Mutational analysis of a nanobody designed against a YCII-related domain-containing protein

The target was a YCII-related domain-containing protein from Pseudomonadota.

Target sequence: MPWMVETYDKFDCAELRNRIRPAHLDYLEAHKGILLACGAKIDDEGKTASGGLYLLDLETREDAQSFIEQDPFYQEGLFARVFVTRWRKAYLNGFNTLNED

Starting nanobody, numbered sequentially rather than by an antibody scheme: QVQLAESGGGLVQAGGSLRLSCAASGRPLSSFDMGWFRQAPGKERDFVAGIRSADGKLYYADSVKGRFTITRDNYKNTLYLQMDSLKPEDTAVYYCKGLRYDIWTGDIYTVWGQGTLVTVSS

All structures and binding effects described here came from computational prediction, and none was measured experimentally.

The first design combined G50T in CDR2 with Y101W in CDR3 and was predicted to bind far more weakly than the starting nanobody. Gly50 had grazed target Phe11, while Tyr101 had rested against target Ala14 and Thr48 and hydrogen-bonded to the latter through its backbone. The variant could not be placed reliably on the target. Either larger side chain may have crowded the interface.

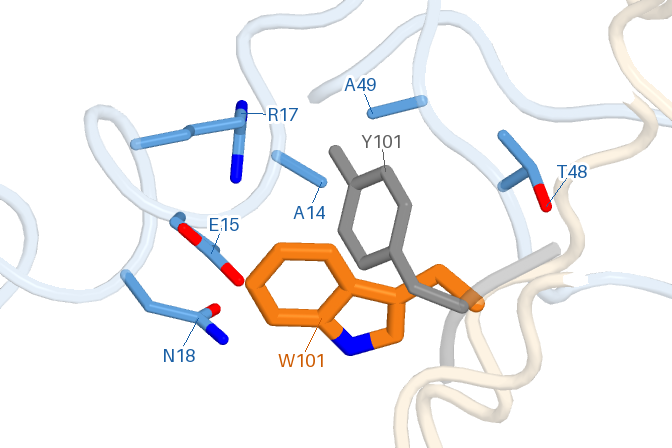
Y101W overlaid on the earlier pose near target Ala14, Asn18 and Thr48, with the old side chain gray, the new one orange and target residues blue. These views use one predicted model apiece and draw its polar contacts as dashes; a bond that most other predictions lack is treated as absent in the text.

R52I in CDR2 was computed to be strongly unfavorable. Arg52 had hydrogen-bonded to the target backbone at Asp9 and Lys10 and lain against target Phe11 and Ser50. No dependable complex emerged, perhaps because the short, branched isoleucine could not span this surface.

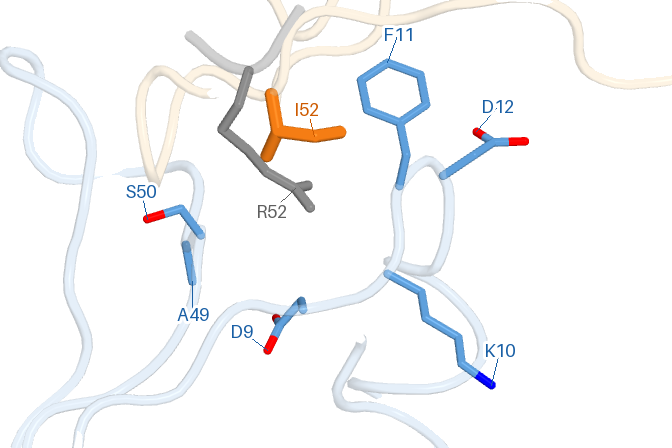
R52I overlaid on the earlier pose beside target Asp9, Lys10, Phe11 and Ser50.

A design with D102Q and I103W in CDR3 was expected to be a much weaker binder. Asp102 had formed a salt bridge with target Lys47, and Ile103 had paired with that residue's backbone while fitting among target Arg17, Ile42 and Lys47. The new binding mode was uncertain, and the effects of lost charge and added bulk could not be separated.

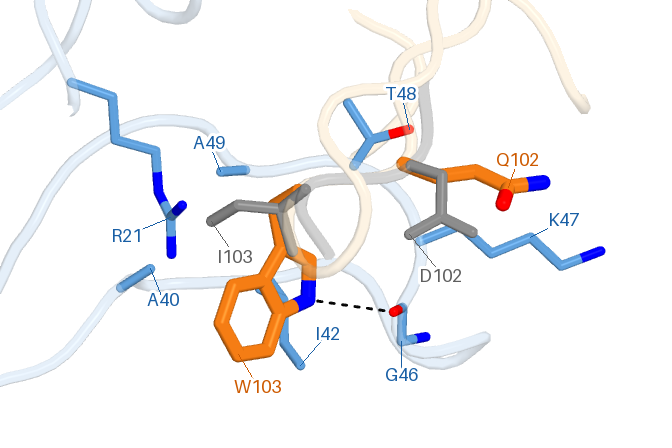
D102Q and I103W with target Arg21, Ile42 and Lys47.

K57I in CDR2 was favored by the calculation, and this variant became the working design. Both lysine and isoleucine lay against target Tyr8, so the contacts alone did not explain the gain. A compact hydrophobic side chain may have suited the aromatic ring better than a flexible, charged one.

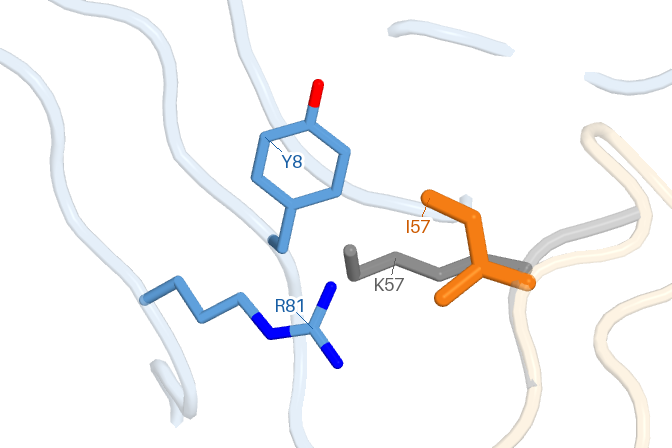
K57I beside target Tyr8 and Arg81.

Adding G50L and Y101I gave a design predicted to bind much more weakly. In the working design, Gly50 sat just within reach of target Phe11, and Tyr101 contacted target Ala14, Arg17 and Thr48. The variant had no reliable pose. Limited room at position 50 would fit both this result and that with threonine, although position 101 changed each time as well.

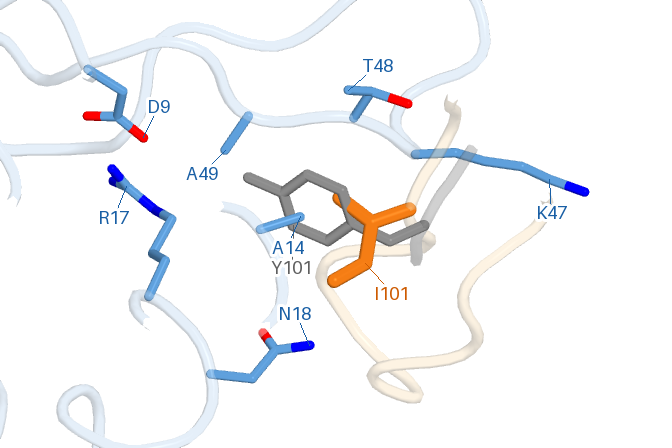
Y101I near target Ala14, Arg17 and Thr48.

The calculation strongly disfavored D55L in CDR2 combined with I103R. Asp55 had only brushed target Tyr8 and Ser50, whereas Ile103 had nestled against target Ile42, Lys47 and Ala49. Placing a long, charged arginine in this partly hydrophobic site beside a lysine was a plausible cause, but no trustworthy structure was obtained and D55L may have contributed.

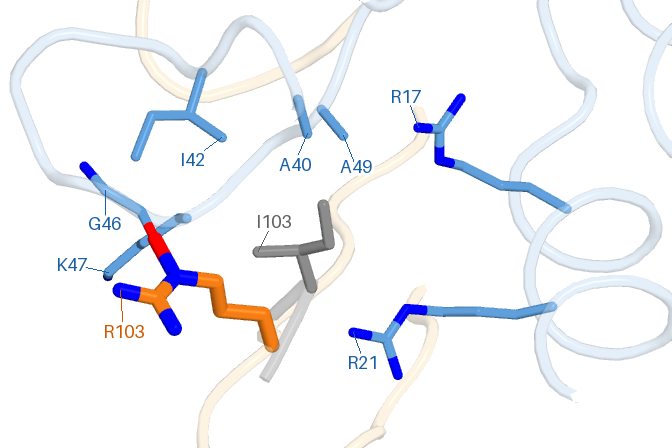
I103R among target Arg17, Arg21, Ile42 and Lys47.

G35A in CDR1 together with Y59V in CDR2 was computed to be unfavorable. Ala35 made fuller contact with target Phe11 than glycine had. Val59 also touched that ring but lacked the tyrosine's hydrogen bond to the backbone of target Asp9, and framework Phe37 lost contact with target Asp12. These losses may have outweighed the added packing.

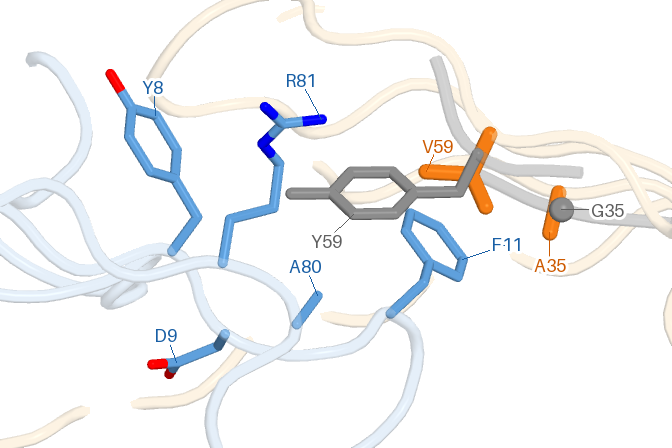
G35A and Y59V around target Asp9 and Phe11.

D33N alone, in CDR1, was predicted to weaken binding greatly. Asp33 had rested against target Phe11, and the asparagine variant could not be positioned with confidence. That contact did not explain why exchanging a carboxylate for a similarly sized amide mattered so much.

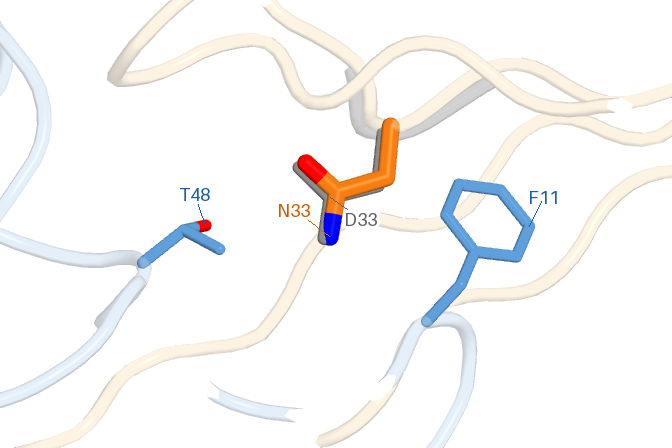
D33N near target Phe11 and Thr48.

D33F was also strongly disfavored by the calculation. Although phenylalanine could in principle stack with target Phe11, which Asp33 had touched, no credible complex resulted. The ring may have been too large for the available space.

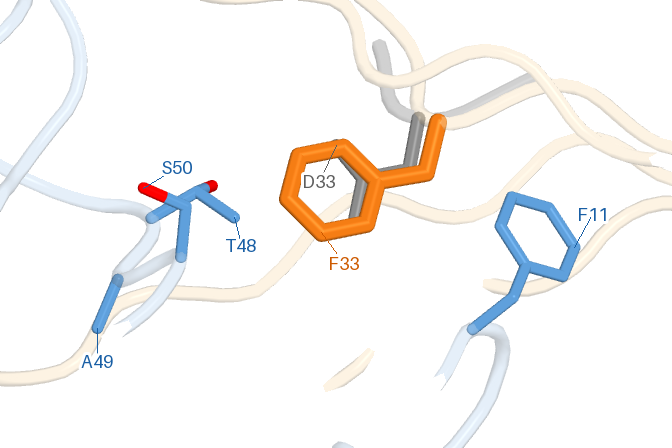
D33F with target Phe11, Thr48, Ala49 and Ser50.

R52K left predicted binding essentially unchanged and was not retained. Lysine kept the hydrogen bond to the backbone of target Lys10 and the packing with target Phe11, but gave up target Asp9 and Ser50. Elsewhere, binder Phe37, Leu58 and Tyr59 gained contacts with target Phe11, Arg81 and Ala80, respectively. Lysine's reach, helped by these adjustments, may explain why it was tolerated where isoleucine was not.

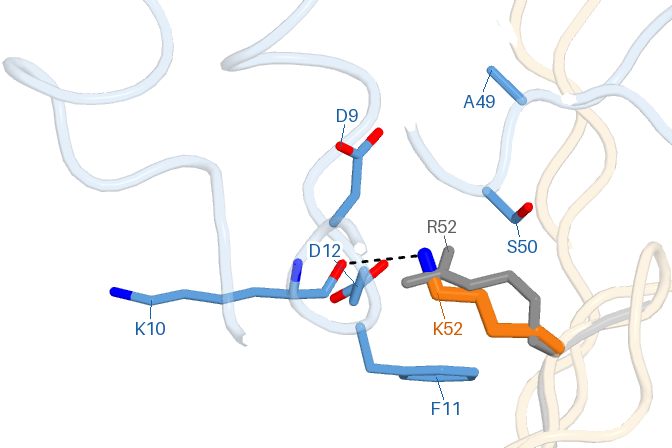
R52K beside target Asp9, Lys10 and Phe11.

The design carrying D55Q and Y101Q was predicted to bind far more tightly and became the working design, with K57I retained. Where Asp55 had scarcely reached the target, Gln55 hydrogen-bonded to target Lys41 and Ser50. Gln101 preserved the backbone bonding to target Thr48 and traded the tyrosine's packing against target Arg17 and Thr48 for hydrogen bonds to target Asn18 and the Ala14 backbone. Binder Ser53 also engaged target Asp43, and binder Ala54 met target Ile42. Glutamine's length and its ability to donate and accept hydrogen bonds probably suited both sites, but neither mutation could be credited individually.

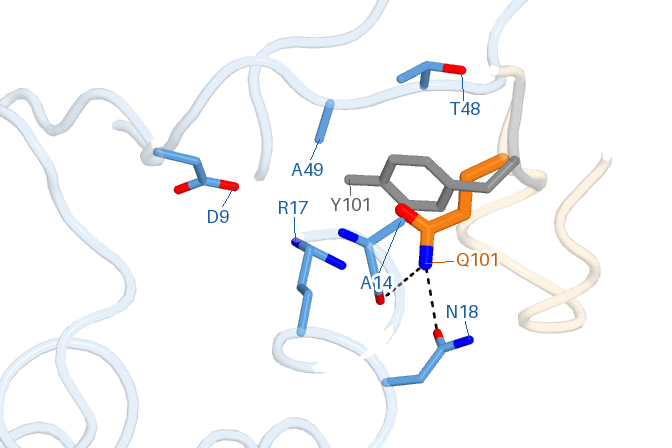
Y101Q with target Ala14, Asn18 and Thr48.

Combining D33N with R52F was computed to be roughly neutral, and neither was kept. Asn33 lay against target Phe11 as aspartate had. Phe52 lost the arginine's hydrogen bonds but covered target Asp9, Phe11 and Ser50, while binder Phe37 reached target Phe11 and the binder Ile103 backbone bonded to target Arg21. Broad packing could apparently stand in for polar contacts at position 52. The tolerance of D33N here may have depended on Phe52 or on the newly acquired glutamines.

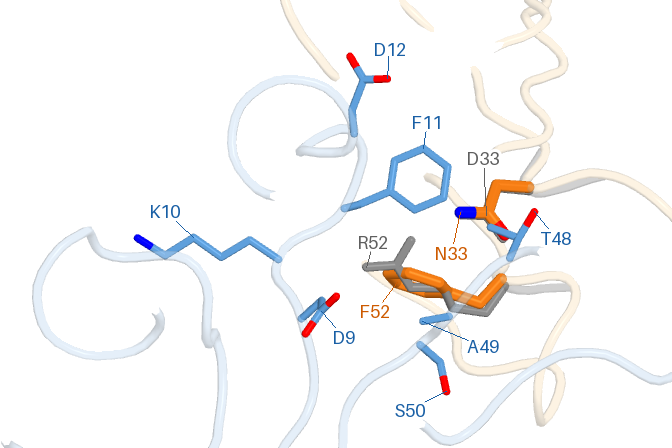
D33N and R52F near target Asp9, Phe11 and Ser50.

With R52F and Q101N, the nanobody was expected to be a weaker binder. Phe52 again replaced hydrogen bonds with packing. Asn101 still bonded to target Asn18 and Thr48 but no longer to the backbone of target Ala14, and binder Ile103 lost its packing against target Ile42 and Lys47. The shorter amide may have unsettled CDR3, although its effect was not isolated.

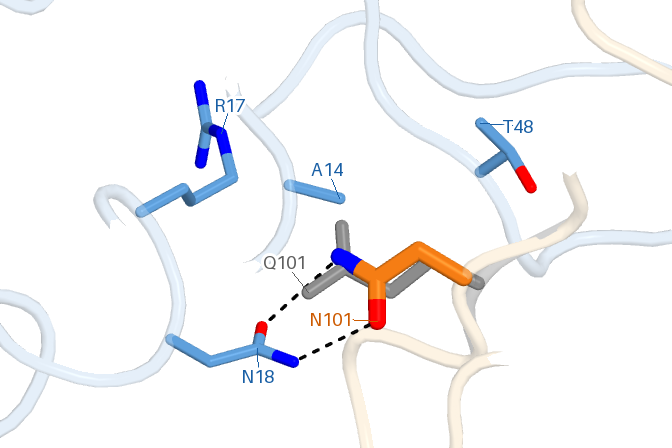
Q101N beside target Ala14, Arg17, Asn18 and Thr48.

Pairing D33N with Q101N was computed to be highly unfavorable. Asp33 had contacted target Phe11, and Gln101 had bridged the target helix at Ala14 and Asn18 and the target loop at Thr48. No reliable pose showed which contacts survived. D33N had now fared badly in both designs that retained Arg52, suggesting that binder positions 33 and 52 were coupled, perhaps through charge balance.

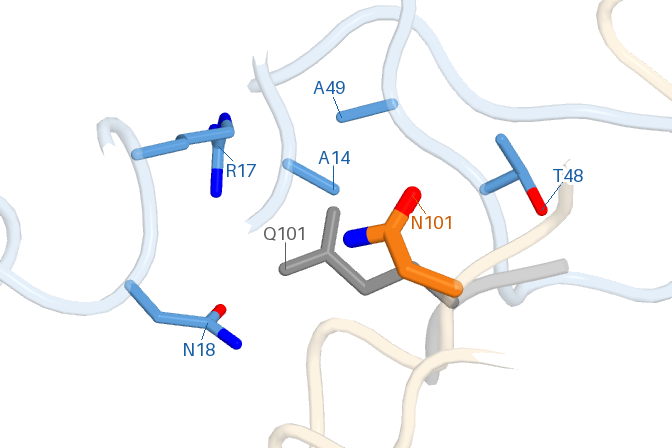
Q101N with target Ala14, Asn18, Thr48 and Ala49.

R100S in CDR3 was predicted to tighten binding and was carried into the working design. Arg100 had formed a salt bridge with target Glu45, whereas serine only skimmed target Lys47 and Thr48. Target Lys47 also lost its salt bridge and packing with binder Asp102 and its backbone bond with binder Ile103, and the like charge of binder Arg27 now lay nearby. These changes did not account for the improvement.

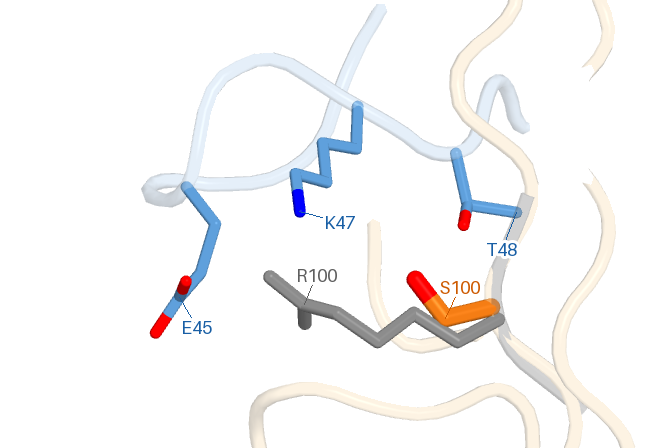
R100S near target Glu45, Lys47 and Thr48.

R27L in CDR1 together with Y59N yielded a design expected to be a far weaker binder. Leu27 made no consistent contact, removing the arginine's proximity to target Lys47 but also its salt bridge with target Glu45, which lost its hydrogen bond to binder Ser31 as well. Asn59 stayed against target Phe11 and bonded to its backbone instead of that of target Asp9, while binder Arg52 exchanged its bond to target Lys10 for one to target Ala49. Disengagement from target Glu45, loss of the tyrosine ring, or both may have been responsible.

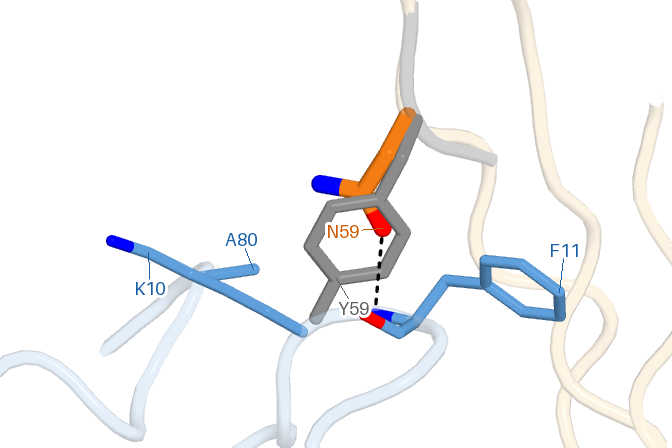
Y59N near target Lys10, Phe11 and Ala80, with the earlier binder overlaid on the new pose.

The best design overall carried D55Q, K57I, R100S and Y101Q. Its interface was modelled with confidence, and it was predicted to bind far more tightly than the starting nanobody.

Final sequence: QVQLAESGGGLVQAGGSLRLSCAASGRPLSSFDMGWFRQAPGKERDFVAGIRSAQGILYYADSVKGRFTITRDNYKNTLYLQMDSLKPEDTAVYYCKGLSQDIWTGDIYTVWGQGTLVTVSS

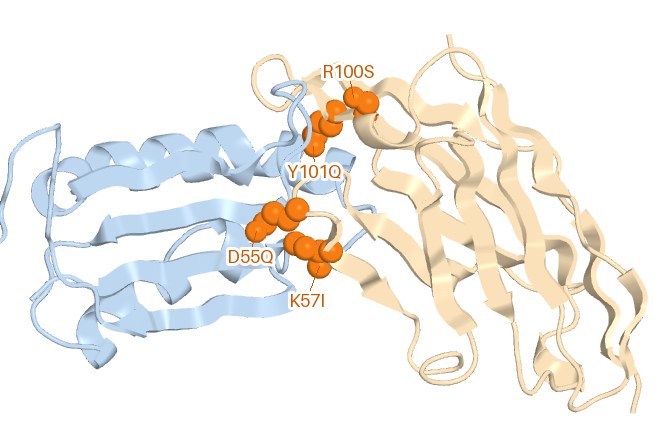
The final complex, with the target pale blue, the binder pale orange and the D55Q, K57I, R100S and Y101Q side chains as orange spheres.

Taken together, the predictions favored a binder that surrounded target Phe11 with Asp33, Phe47, Arg52 and Tyr59, with binder Lys97 and Arg27 pairing with target Asp12 and Glu45, respectively. Position 52 appeared to need a long or broad side chain, and position 57 preferred isoleucine to lysine against target Tyr8. The largest predicted gain came from glutamines introduced together at 55 and 101, the former reaching target Lys41 and Ser50 and the latter target Ala14, Asn18 and Thr48. In CDR3, a small serine was preferred to arginine at 100, and Ile103 supplied hydrophobic packing near target Ile42.

The calculations argued against isoleucine at binder position 52 and against replacing Asp33 while Arg52 remained. They also disfavored designs with larger residues at 50 or 103, tryptophan, isoleucine or asparagine at 101, smaller residues at 59, alanine at 35 or leucine at 27, although these cautions rested on paired mutations only.